The starting design was a nanobody modelled against a Parabacteroides toxin of the RelE/ParE family, from a type II toxin-antitoxin system. We ran no assay, so every structure and outcome here was computed.

The target sequence: MAKIIEWTPTAQHNIEQITFFYQPLSSLYTAKLIRLLKASIDLLETNPQLGFVEPLLESCQVCFRSLVVGYYKIVYWIDRDIIYIAHIFDCRQSPDKLKEIAN

The starting nanobody: EVQLVESGGGLVQPGGSLRLSCAASGFTGIILFAAWFRQAPGKEREFVAESLIGEPPEYGASVVGRFTMSRDDSKNTVYLQMNSLRAEDTAVYYCAAVLVGSRPGGFEYWGQGTLVTVSS

Numbering runs sequentially along each chain, without an antibody scheme. The binder's CDR1 and CDR2 lay along a target helix spanning K32 to L43, with salt bridges from binder E50 and E55 to target K32 and R35. CDR3 reached the target's L67–V69 strand and neighbouring loops. Each step began from the running best, initially this design, and every replacement was in the binder.

With I30→G and L32→A, the predicted grip loosened sharply. I30 had rested against target L43 and L50, and L32 against L36, A39 and S40. The variant could not be placed reliably, perhaps because both replacements stripped away hydrophobic surface.

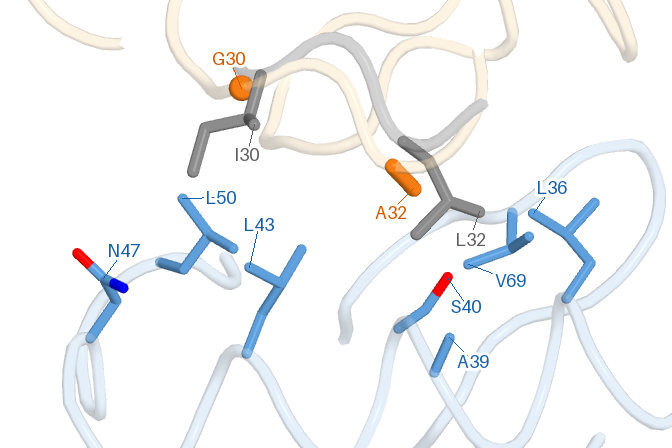
L32→A and I30→G near target L36, A39, L43 and L50, with old side chains gray, new ones orange and target residues blue. Dashes in these pictures mark polar contacts in a single prediction; the discussion ignores those that don't recur across predictions.

In our computational screen, L32→F with S102→E was predicted to weaken binding greatly. No dependable binding mode emerged. Phenylalanine may have fitted the helix poorly, or glutamate may have been unwelcome where serine had met target F52.

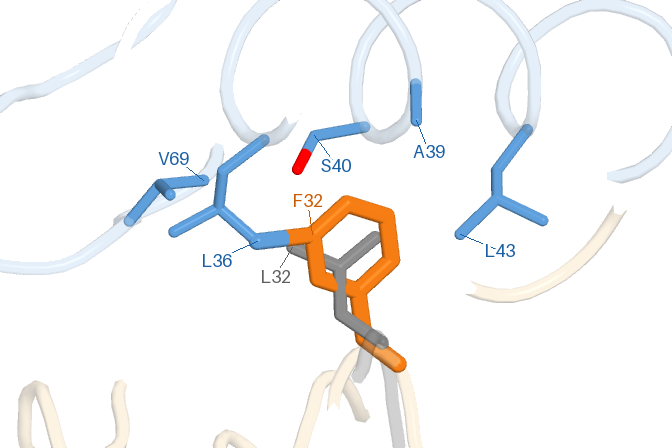
L32→F beside target L36, A39 and S40.

The modelled interaction of the L52→I, V100→G variant lost strength against the running best. Its position was uncertain. Isoleucine moved the branch of a side chain that had touched target R35 and A39, while glycine removed the one touching L67 and V69.

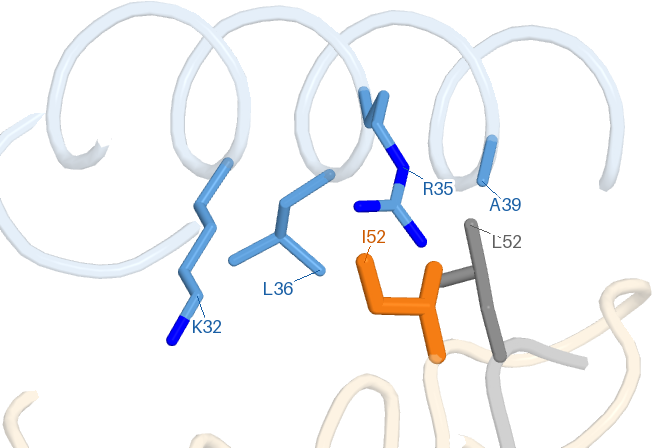
L52→I beside target R35 and A39.

With S102→Y and F107→W, the predicted grip neither tightened nor loosened appreciably. Tyrosine still met target F52. Tryptophan kept phenylalanine's contacts with G70 and Y71 and added L33, L36 and V69. However, binder I30 left target L43, and binder F33 and E50 left K32, so gains and losses may have cancelled. The starting design stayed.

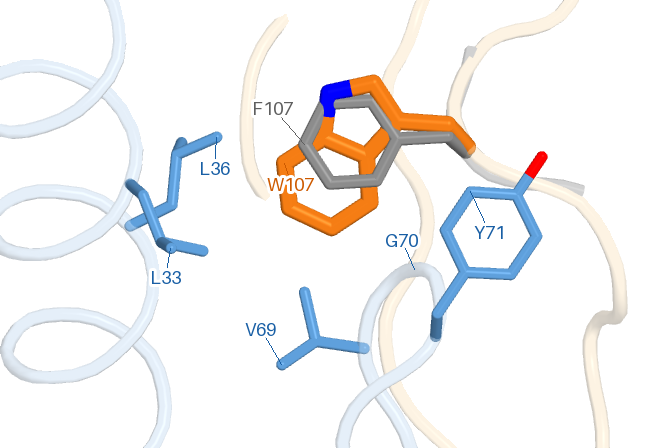
F107→W among target L33, L36, V69, G70 and Y71.

L52→A with S102→T was predicted to weaken binding severely, and left the docking unresolved. Alanine offered little to cover target R35 and A39, although threonine's extra methyl near F52 could also have mattered.

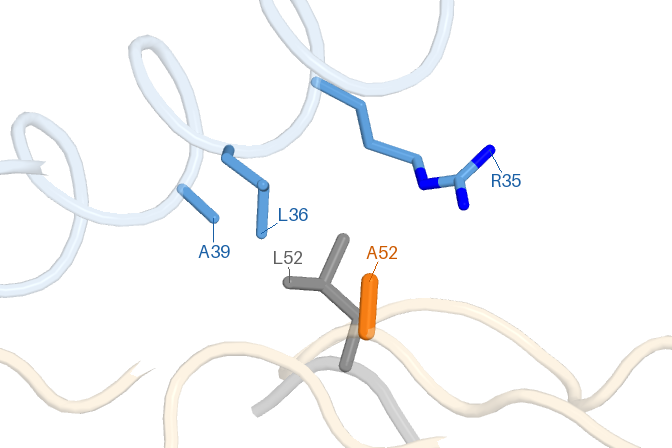
L52→A beside target R35, L36 and A39.

For L32→N with V98→I, the computed interaction fell far below the running best. No trustworthy arrangement was found. V98 had made no consistent target contact, so suspicion fell on asparagine, a polar group where leucine had covered target L36 and A39.

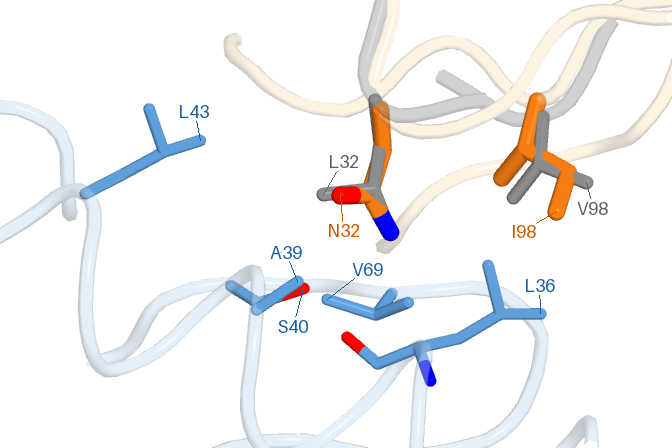
L32→N and V98→I, overlaid on the earlier design's pose, near target L36, A39 and S40.

L32→R with G105→T loosened the expected grip drastically, with no settled placement. Arginine brought length and charge to a mostly nonpolar patch. Threonine added bulk where glycine had grazed target V68 and G70. Either could have interfered.

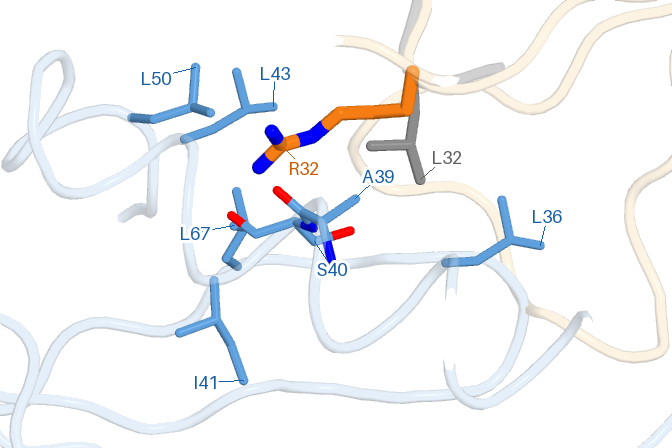
L32→R, overlaid on the earlier design's pose, near target L36, S40 and L43.

Our screen predicted much weaker binding for L32→Y with E58→Q. The complex was poorly defined. E58 had only brushed target R35, so tyrosine's fit against the helix seemed the likelier problem, though the lost charge could have contributed.

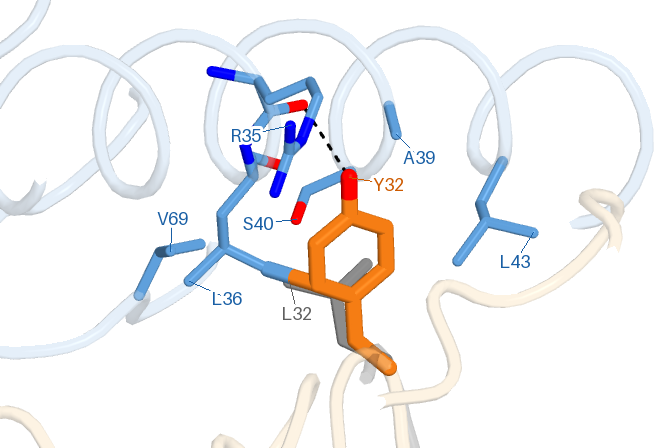
L32→Y beside target L36, A39 and S40.

The L52→F, S102→D variant lost predicted strength against the running best. It put a rigid ring where leucine had met target R35 and A39, and a charge where serine had met F52. Without a reliable structure, the cause remained open.

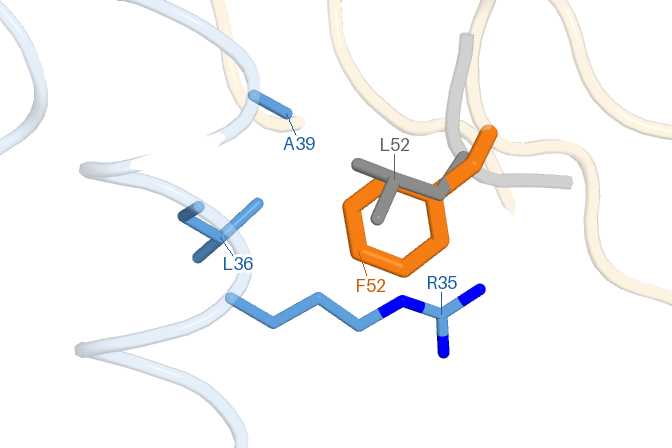
L52→F beside target R35, L36 and A39.

With L52→D and P104→Y, the modelled grip loosened, and the orientation was unclear. Aspartate might seem a partner for target R35, but it sacrificed leucine's nonpolar surface. Replacing proline, which had skimmed target V68, may also have relaxed CDR3.

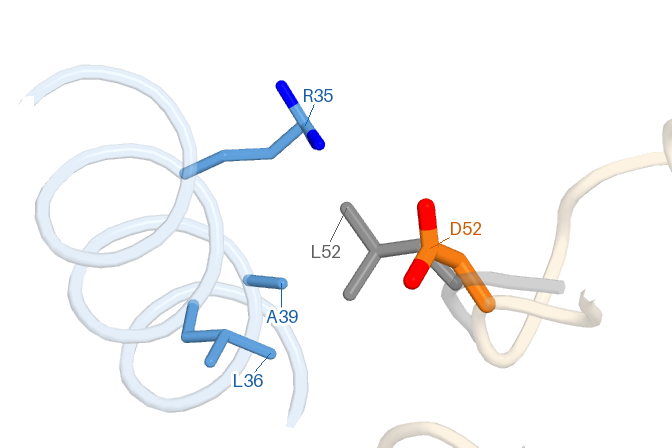
L52→D beside target R35 and A39.

I53→E with V100→A was predicted to weaken binding substantially. No convincing complex formed. Glutamate put charge where isoleucine had met target L43, and alanine shortened the reach toward L67 and V69, both plausible costs.

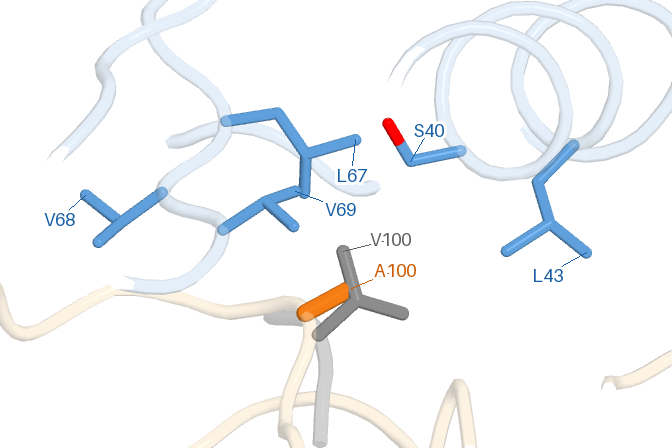
V100→A near target L67, V68 and V69.

The computed interaction of the G101→M, F107→L variant gained greatly over the running best. Methionine retained glycine's backbone hydrogen bond to target V68. Leucine only grazed Y29, L36, V69 and G70, where phenylalanine had pressed against G70 and Y71. Yet binder V98 now met target L36, P104 met C91, and G105 formed a backbone hydrogen bond with G70. Binder I30 left target L50, and F33 and E50 left K32.

CDR3 had apparently settled better along the target, perhaps stiffened by losing a glycine or accommodated by the smaller leucine. Neither replacement was tested alone, and both were carried forward.

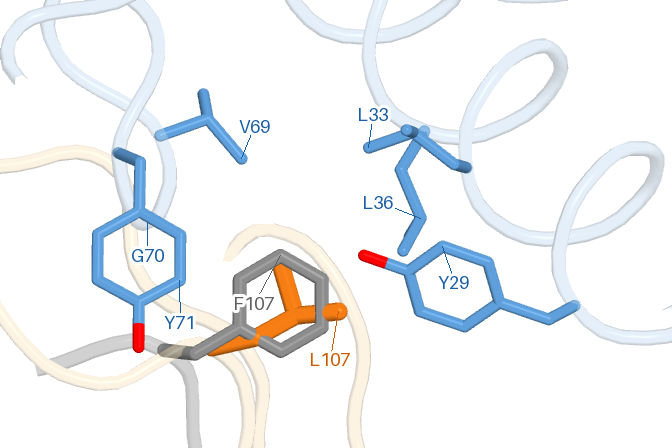
F107→L among target Y29, L36, V69 and G70.

With E50→Q and I53→T, the predicted grip tightened. E50 had by then paired with target R35, whereas glutamine found no lasting partner. Threonine, branched like isoleucine, still touched L43. The contacts did not explain the gain, but this became the running best.

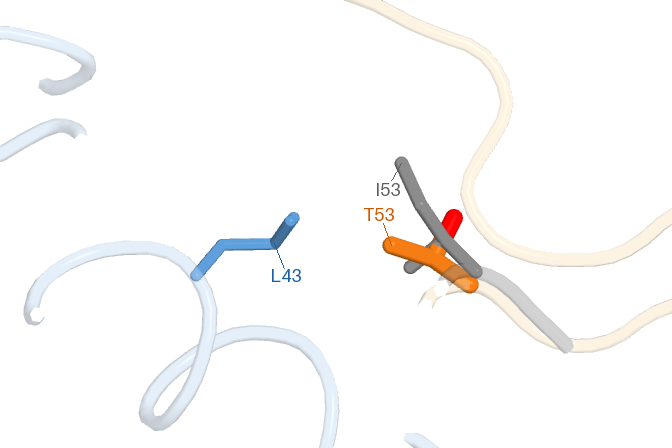
I53→T beside target L43.

In the screen, L32→Y with L52→E was predicted to weaken binding heavily. The binder had no well-defined position. Both leucines had lain against the target helix, with L32 now also reaching V69, and a bulky ring and a charge were probably poor substitutes.

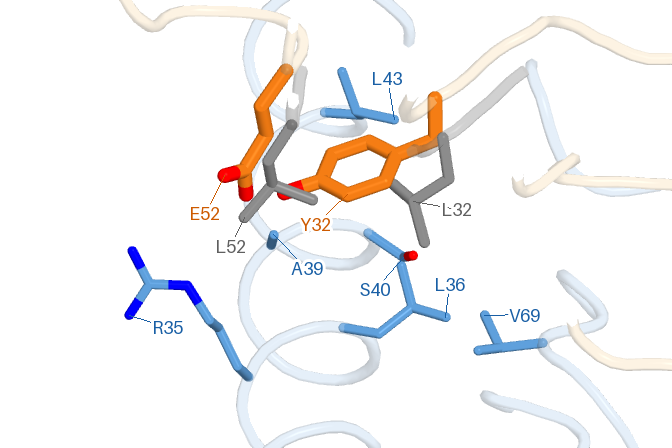
L32→Y and L52→E near target R35, L36, A39 and S40.

The I30→V, G106→D variant gained modelled strength over the running best. The shorter valine met target L50, where isoleucine had met L43. Aspartate brushed Y71 as well as the G70 that glycine had skimmed. These small shifts gave no clear explanation, and both replacements were kept.

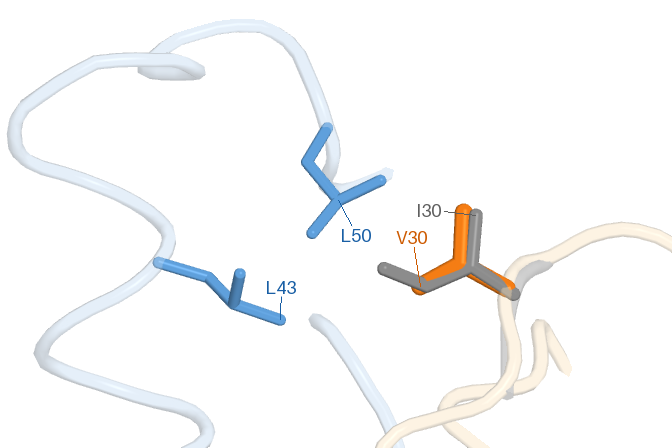
I30→V near target L43 and L50.

With L52→F and E108→Q, the computed grip loosened markedly. Phenylalanine kept target R35 but traded A39 for L36. Glutamine reduced a salt bridge with target K32 to a hydrogen bond. Binder V30 also lost target L50, and P104 lost Y71, suggesting a shifted fit alongside weaker charge pairing.

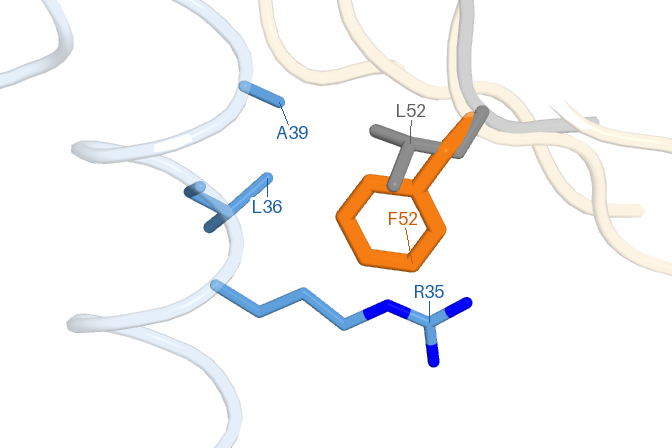
L52→F beside target R35, L36 and A39.

F33→V with M101→I was predicted to weaken binding considerably. Valine scarcely reached target L36, which phenylalanine had covered. Isoleucine preserved the backbone bond to V68, and binder P104 gained contact there. But binder L32 lost target S40 and V69, and L52 lost R35. The ring may have supported those neighbours, or isoleucine may have shifted CDR3.

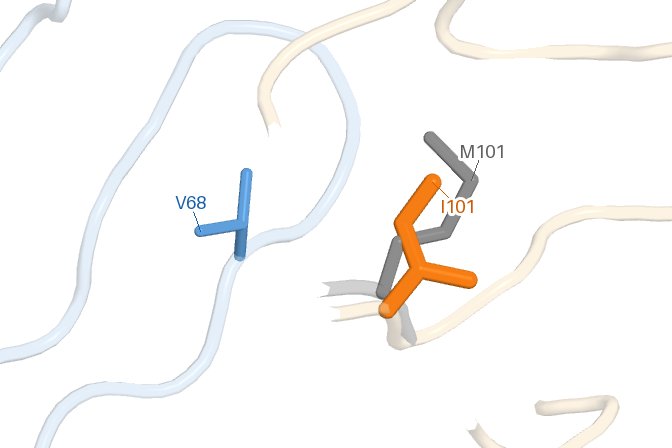
M101→I beside target V68.

The expected interaction of the E55→Q, V100→W variant dropped far below the running best, and its placement was unreliable. Glutamine removed the charge that had paired with target R35, while tryptophan may have been too large for valine's place against L67.

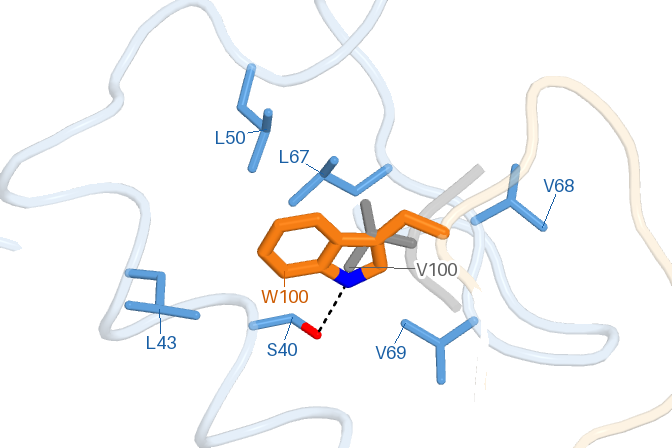
V100→W near target L67, V68 and V69.

The best design overall carried I30→V, E50→Q, I53→T, G101→M, G106→D and F107→L. It was predicted to bind far better than the start, with a confidently modelled interface.

Its sequence: EVQLVESGGGLVQPGGSLRLSCAASGFTGVILFAAWFRQAPGKEREFVAQSLTGEPPEYGASVVGRFTMSRDDSKNTVYLQMNSLRAEDTAVYYCAAVLVMSRPGDLEYWGQGTLVTVSS

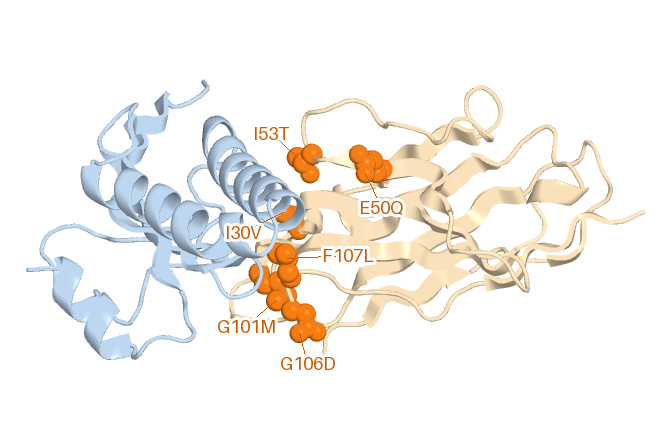
The final complex, with the target pale blue, the binder pale orange and side chains differing from the start as orange spheres.

So what did this target want? Because replacements came in pairs, the lessons for single positions are inferences. Along the helix, the predictions favored leucine at binder 32, against target L36, A39 and S40, and at 52, against R35 and A39. Every variant replacing either fared worse, whether with a smaller, aromatic or charged residue. Binder F33 and L107 also covered target L36, while the compact V30 and T53 suited L50 and L43.

Along the strand, the predictions favored valine at binder 100 against target L67, and M101 together with L107, in a CDR3 whose backbone bonded to V68 and G70. They also favored keeping binder E55 and E108 opposite target R35 and K32, although the salt bridge from E50 was dispensable. They argued against shrinking or greatly enlarging V100, and against placing acids at binder 53 or 102, beside the target's nonpolar L43 and F52.